Side-Chain Substitutions in a Nanobody Designed Against a DjlA Domain Protein

The starting design was a nanobody directed at a largely helical surface of the co-chaperone DjlA N-terminal domain-containing protein from Acidaminococcus. All structures and effects described here were predicted by a structural model and, though plausible, have not been verified by experiment.

Target: MYLRRLSQPAKEVFIDIAKYLCNADGIVDKREEKLLAAYGEELQMTISLDAPQKSLEALATNLNAATDRIQKRIVVFELMGLALVDGTYADEEKAFFKLLGEKLDLRPTFTERCEASIREYMAVQKEIDEVIFG

Starting nanobody: QVQLQESGGGLVQAGGSLRLSCAASGSGFLIIEMGWYRQAPGKEREQVAGINSRGSTNYADSVKGRFTISRDNDTVYLQMNSLKPEDTAVYYCAARVYMASAFPMQPLYWGQGTQVTVSS

The two are predicted to dock like this:
């Protein structure tokens, strides 16, 4: 939805952060490959699975250099949305997004507002499915 | 884009077993959760079982202990044991997917259904 509003440099950094979030042990599993392939299709990019993992500090530096304030918000919002929809938004991910928001100089309430908005959207979509299909 | 195809339905005697399969095909998506629903004639569609991407399962009370849901990649299975005449219904596969183009959440995708008939 919002990812197509990113500049090409911002799209590249978005993919690097997505890899960082997915890569817990340094081995890319089949689910991570499918996710990155879906992003490559949406963003019209070739995604390398072999690229070395970057540190959070390097990712934040690259993101700040590649994005304006709106694009920073898009990146954080889209990645939080993935974690929430996929059921992977736990205390560690919450701490990660808080730290990323601080490094991007985003207001502390931004990640809370993202979480609340995404959870509300998910609940409404599930209710609509129930209304239509029982 | 996302297509779901059920198989494995049929006629079985009460006390028997069936195993349903549903394969998801297409590109540009990630399966968030998959499940089985059923609809008997003249009744509302109801969820029977679900499984998320982390393997966590849920079941309707009417099938607990008799039905088992499992998943292998983009294929979901429903093992149905100790079948009863009241289990007679059309069984539908459903999936919730993530798509980068349609964030944050989409409507459920549905299969065409497979008939299960349990005779006494």
């Amino acid at each position: 939805m919002y990812l197509r509003r990113l500049s090409q440099p911002a799209k590249e950094v978005f993919i690097d952060i997505a890899k960082y979030l997915c890569n817990a042990d340094g081995i890319v599993d089949k689910r991570e490959e499918k996710l990155l392939a879906a992003y490559g299709e949406e963003l019209q990019m070739t995604i390398s699975l072999d690229a070395p993992q970057k540190s959070l500090e390097a990712l934040a530096t690259n993101l700040n250099a590649a994005t304006d304030r709106i694009q920073k918000r898009i990146v954080v919002f889209e990645l939080m949305g993935l974690a929430l929809v996929d059921g992977t938004y736990a205390d560690e991910e919450k701490a990660f997004f808080k730290l990323l928001g601080e490094k991007l100089d985003l207001r502390p309430t931004f990640t809370e507002r993202c979480e609340a908005s995404i959870r509300e959207y998910m609940a409404v979509q599930k209710e609509i499915d129930e209304v239509i299909f029982g | 884009q996302v297509q779901l195809q059920e198989s494995g339905g049929g006629l079985v005697q009460a006390g028997g077993s069936l195993r349903l399969s549903c394969a998801a095909s297409g590109s540009g998506f990630l399966i968030i959760e998959m499940g089985w629903y059923r609809q008997a004639p003249g009744k509302e569609r109801e969820q029977v079982a679900g499984i998320n991407s982390r393997g966590s399962t849920n079941y309707a009370d009417s099938v607990k202990g008799r039905f088992t849901i499992s998943r292998d990649n983009d294929t979901v299975y429903l093992q149905m044991n100790s079948l009863k005449p009241e289990d007679t219904a059309v069984y539908y596969c459903a999936a919730r997917v993530y798509m980068a183009s349609a964030f944050p959440m989409q409507p459920l995708y549905w299969g065409q259904g497979t008939q299960v008939t349990v005779s006494s």

Residues are numbered sequentially along each chain, not by an antibody scheme. CDR3 supplied much of the interface: binder Y98 lay against target L35, Y39 and L82, binder F103 against target F77, E78 and G81, and binder R96 formed a salt bridge with target D129. CDR1 reached target R31, L35 and V85, while CDR2 hydrogen-bonded to target D86. Each variant was built on and compared with the baseline, the best design up to that point.

1. A100G removed a CDR3 methyl group that rested on target Y39 and E42. Predicted affinity was higher, and the variant became the baseline. Glycine only grazed the target, but binder S101 gained a hydrogen bond to target E78, and binder M105 a backbone hydrogen bond to target Y121. The extra room or flexibility probably let the loop settle differently.

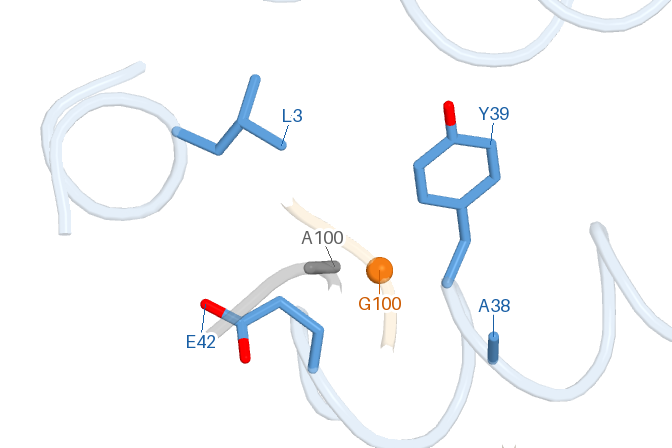
A100G beside target L3, A38, Y39 and E42, with the old side chain gray, the new one orange and target residues blue. The close-ups each come from a single predicted structure, whose polar contacts are dashed; some don't hold up in repeat predictions, and the text doesn't count them.

2. Q106G removed a CDR3 side chain that only brushed target Q125. The variant scored far below the baseline and could not be docked reliably. So faint a contact does not explain the loss; glycine here may have loosened the loop.

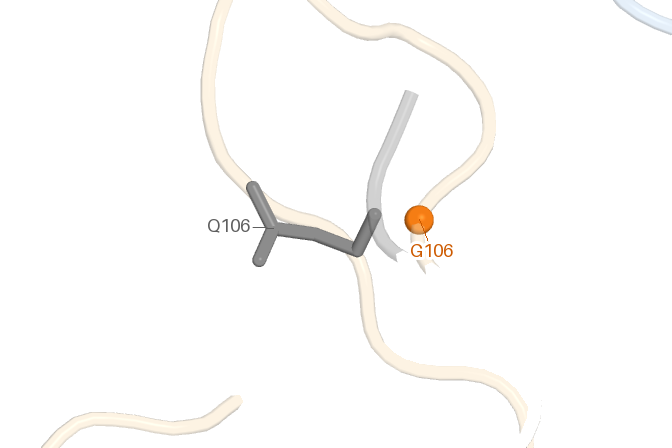
Q106G, with no target residue near enough to be drawn.

3. L30I altered a CDR1 residue touching target R31 and L35, while M105F altered a CDR3 residue lying against target V85, Y121, M122, Q125 and K126. The pair was predicted to improve binding and was carried forward. Binder I30 additionally reached target K34, F105 kept methionine's partners, and A102 gained a backbone hydrogen bond to target E78. Stiffer hydrophobic side chains may have fitted better, but neither substitution was tested alone.

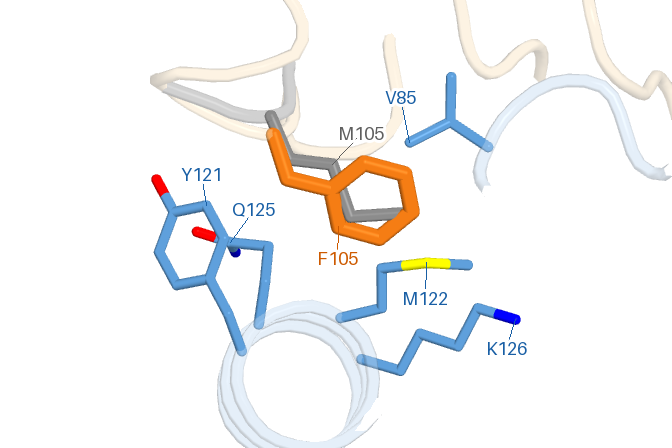
M105F among target V85, Y121, M122, Q125 and K126.

4. I30R and I32L replaced CDR1 isoleucines, the first against target R31, K34 and L35, the second against target V85 and D86. Predicted affinity was much lower, and no dependable pose emerged. Arginine may have been repelled by target R31 and K34, although leucine's different shape could also have mattered.

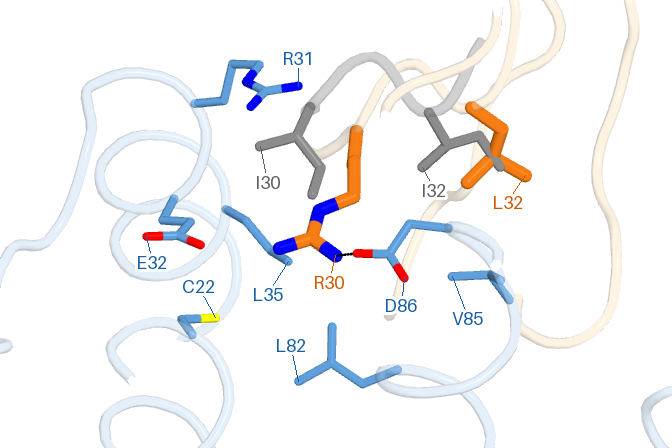
I30R and I32L near target R31, L35, V85 and D86.

5. S101D and L108Y changed two CDR3 residues: serine hydrogen-bonded to target E78, and leucine leaned on target D129. Together they were predicted to impair binding severely, leaving the nanobody's placement uncertain. A carboxylate beside target E78 would be expected to repel it, but the tyrosine's share is unknown.

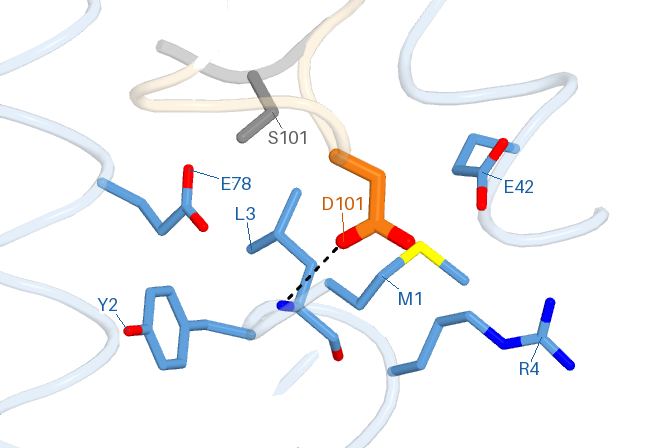
S101D near target M1, L3, E42 and E78.

6. S101Y put an aromatic ring in place of the same serine, the partner of target E78. This variant scored far below the baseline. Tyrosine met target M1 and E42 instead, and both the hydrogen bond and binder F103's packing on target E78 disappeared. Its bulk probably displaced the loop.

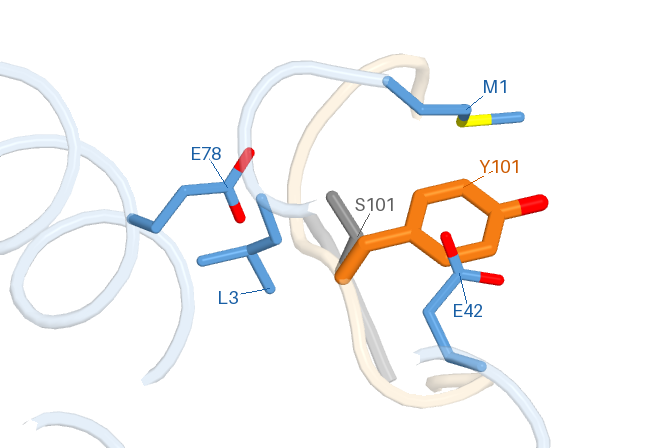
S101Y with target M1, L3, E42 and E78.

7. G100D added an acidic side chain where CDR3 skimmed target L3, A38, Y39 and E42. Predicted affinity was far lower. Aspartate pressed against target L3 and E42, close to the negative charges of both E42 and E78, and binder S101 and A102 lost their hydrogen bonds to target E78. Repulsion and crowding were the likely causes.

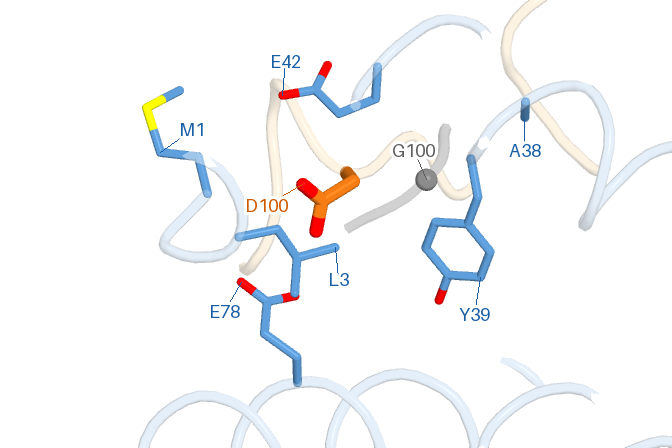
G100D amid target L3, Y39, E42 and E78.

8. S53Y replaced the CDR2 serine hydrogen-bonded to target D86. Y98V accompanied it, replacing a CDR3 ring that touched target L35, Y39, L82 and V85 and hydrogen-bonded to Y39. The variant scored far below the baseline, with no trustworthy pose. Either change might have sufficed, since one put bulk at a close polar contact and the other shrank a well-packed side chain.

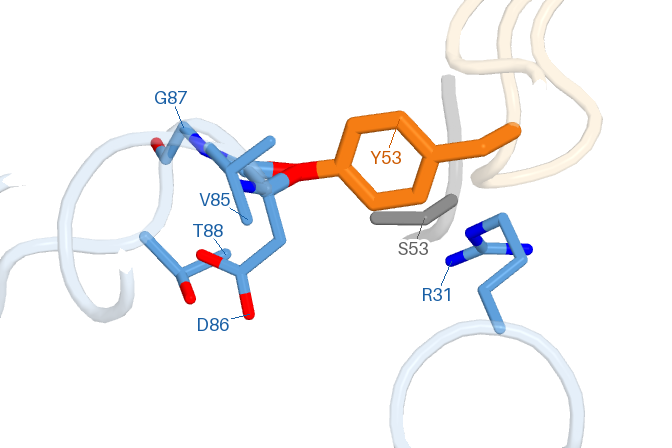
S53Y near target R31, V85, D86 and T88.

9. A102F and F103Y changed neighbors in CDR3. Alanine touched target G81 and hydrogen-bonded through its backbone to E78; phenylalanine lay against target Y2, F77, E78, I118 and Y121. Predicted affinity was higher, and both substitutions entered the baseline. Binder F102 now nestled among target F77, G81, V85, I118, Y121 and M122. Binder Y103 kept target Y2 and Y121 and added a backbone hydrogen bond to E78, while binder S101 left E78 for target L3. Fuller coverage of this hydrophobic patch probably helped, although the two contributions were not separated.

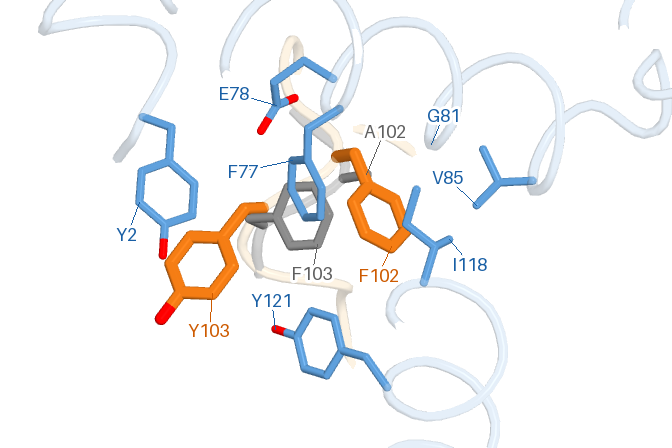
A102F and F103Y with target Y2, F77, E78, G81, V85, I118 and Y121.

10. Y98N exchanged the CDR3 ring lying on target L35, Y39, L82 and V85 for a short amide. It was predicted to impair binding greatly. Asparagine kept only a glancing contact with target L82 and lost the hydrogen bond to Y39, presumably being too short and polar for this surface.

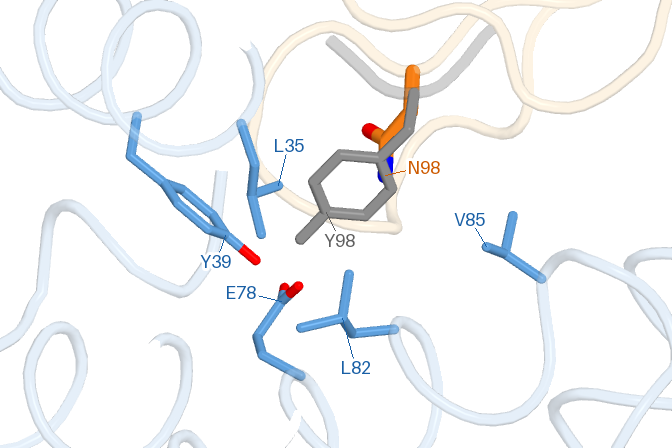
Y98N near target L35, Y39, L82 and V85.

11. F102N replaced the CDR3 ring seated among target F77, G81, V85, I118, Y121 and M122. Predicted affinity was much lower, and the complex could not be modelled with confidence. An amide would cover little of this patch and would be costly to bury without hydrogen-bond partners.

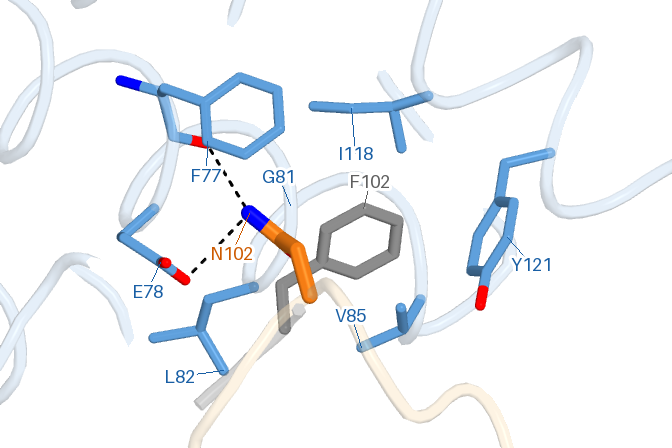
F102N facing target F77, G81, V85, I118 and Y121.

12. G28M and I31D altered CDR1, where glycine lay just within reach of target A38 and E41, and isoleucine's backbone hydrogen-bonded to target R31. The pair scored far below the baseline. Methionine merely brushed target K34, and aspartate formed no salt bridge with target R31. The backbone bond vanished, as did binder S53's bonds to target D86, suggesting that CDR1 and CDR2 had shifted despite new bonds from binder N52 and R54.

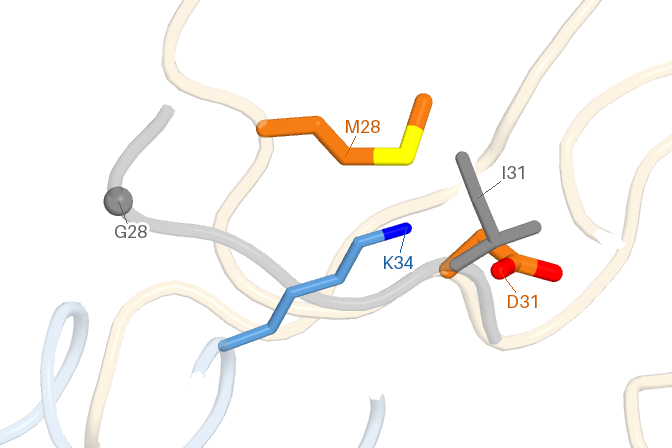
G28M and I31D with target K34, the old binder laid onto the new pose.

13. F102G removed the CDR3 ring from the patch around target F77 and Y121, and P107Y replaced a proline loosely touching target Q125 and D129. Predicted affinity was far lower, with no credible pose. An emptied patch or a loop deprived of proline's rigidity could account for this.

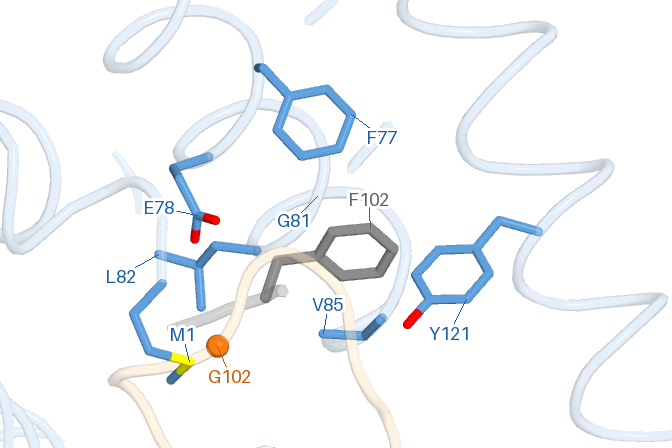
F102G near target F77, G81, V85 and Y121, the variant laid onto the earlier design's pose.

14. F102V put a smaller hydrophobic group on that same patch, while L108W enlarged a CDR3 residue that touched target D129 and hydrogen-bonded to it through the backbone. The combination was predicted to impair binding sharply. Valine retained target F77, G81 and E78 but lost V85, I118, Y121 and M122; tryptophan still touched target D129, without the hydrogen bond. Valine was probably too short, though tryptophan may share the responsibility.

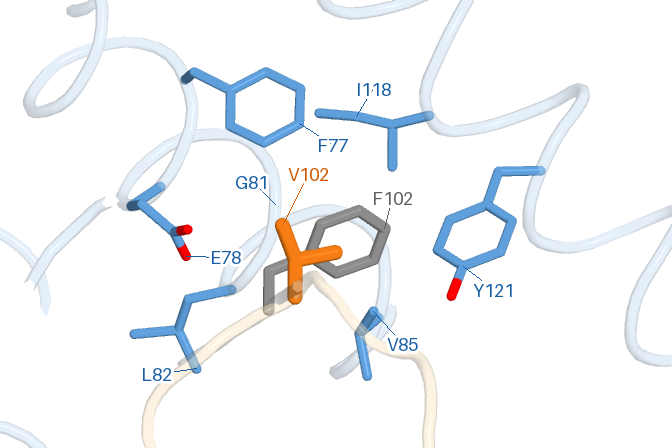
F102V with target F77, E78, G81, V85, I118 and Y121.

15. F29E replaced a CDR1 ring at the fringe of target K34 and A38, and S101T added a methyl group to the CDR3 serine against target L3. The variant scored far below the baseline, and its docking was unreliable. The contacts offer little explanation; the ring may have supported CDR1, or threonine may have crowded CDR3.

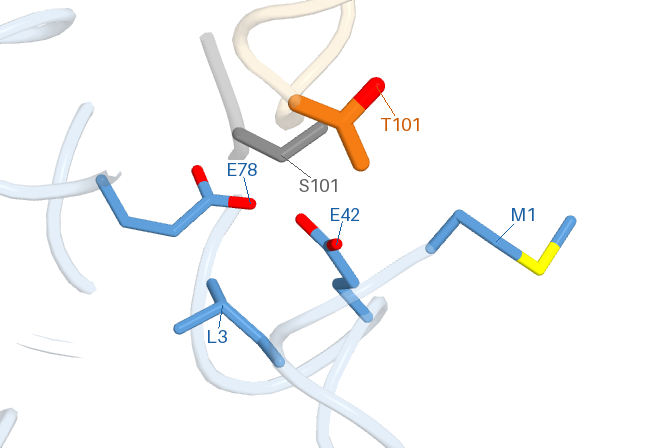
S101T beside target M1, L3, E42 and E78.

16. Y103N shortened the CDR3 residue that lay against target Y2 and Y121 and hydrogen-bonded through its backbone to E78. Predicted affinity was much lower. Asparagine made no lasting contact, and binder F102 lost touch with target M122. The ring at 103 probably both covered the target tyrosines and steadied its neighbor.

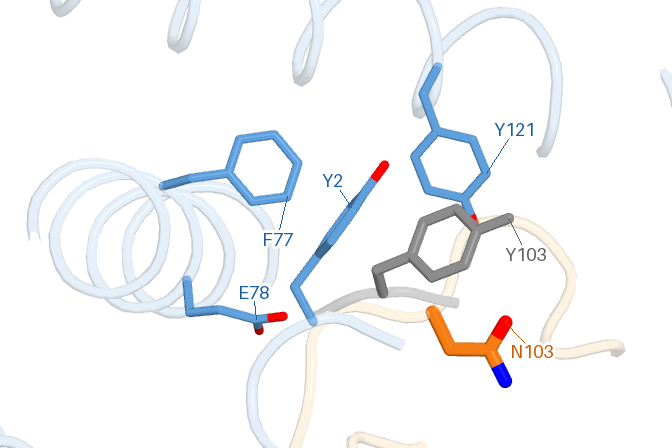
Y103N near target Y2, F77, E78 and Y121.

17. Y98R placed a long, positive side chain where the CDR3 tyrosine met target L35, Y39, L82 and V85. It was predicted to impair binding severely. Arginine kept target L35 and the hydrogen bond to Y39, and even formed a salt bridge with E78, but lost L82 and V85. As with Y98N, polar chemistry apparently could not replace the ring's packing.

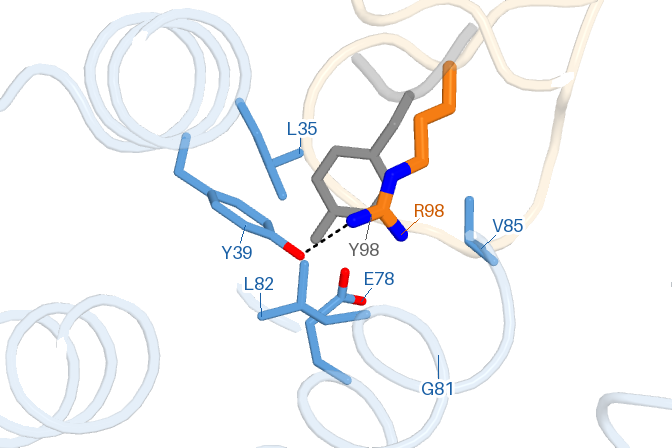
Y98R among target L35, Y39, E78, L82 and V85.

18. S27Y enlarged a CDR1 serine that by now scarcely reached target E41. The variant scored below the baseline. Tyrosine lay against target A37 and E41, so added contact brought no predicted benefit, for reasons the contacts do not reveal.

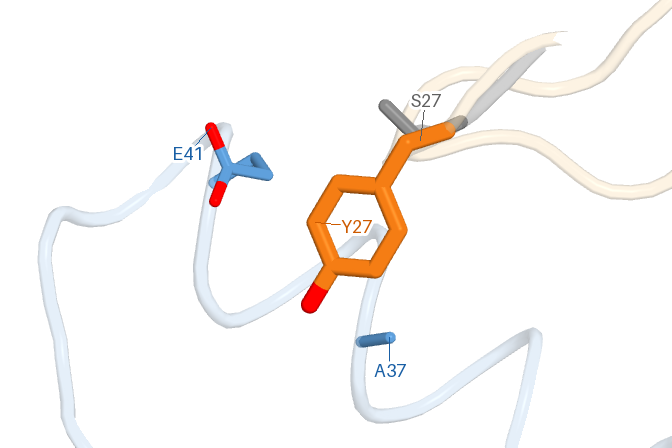
S27Y with target A37 and E41.

The best design was variant 9, carrying L30I, A100G, A102F, F103Y and M105F. Its interface was modelled with confidence, and it scored far above the starting design.

Final nanobody: QVQLQESGGGLVQAGGSLRLSCAASGSGFIIIEMGWYRQAPGKEREQVAGINSRGSTNYADSVKGRFTISRDNDTVYLQMNSLKPEDTAVYYCAARVYMGSFYPFQPLYWGQGTQVTVSS

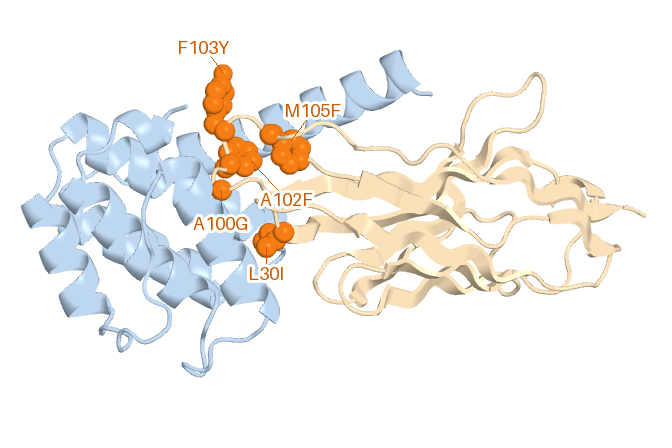
The final complex, with the target pale blue, the binder pale orange and side chains that differ from the start shown as orange spheres.

For this target, the predictions favor an aromatic CDR3. Binder Y98 covered target L35, Y39, L82 and V85; F102 filled the patch bounded by target F77, G81, I118 and M122; and Y103 met target Y2 and Y121. Replacing any of these with asparagine sharply lowered predicted affinity. Binder F105 extended the hydrophobic contact toward target Q125 and K126, though its individual benefit was not established.

Between the rings, the predictions favor glycine at binder 100 and a small residue such as serine at 101, with Q106 retained. Around the edge, the best design kept hydrophobic I30 and I32, hydrogen bonds from binder S53 to target D86, and salt bridges from binder D74 and R96 to target K34 and D129, respectively. The predictions argue against negative charge near target E42 and E78, bulk at binder 27 or 101, and trading aromatic packing for a salt bridge.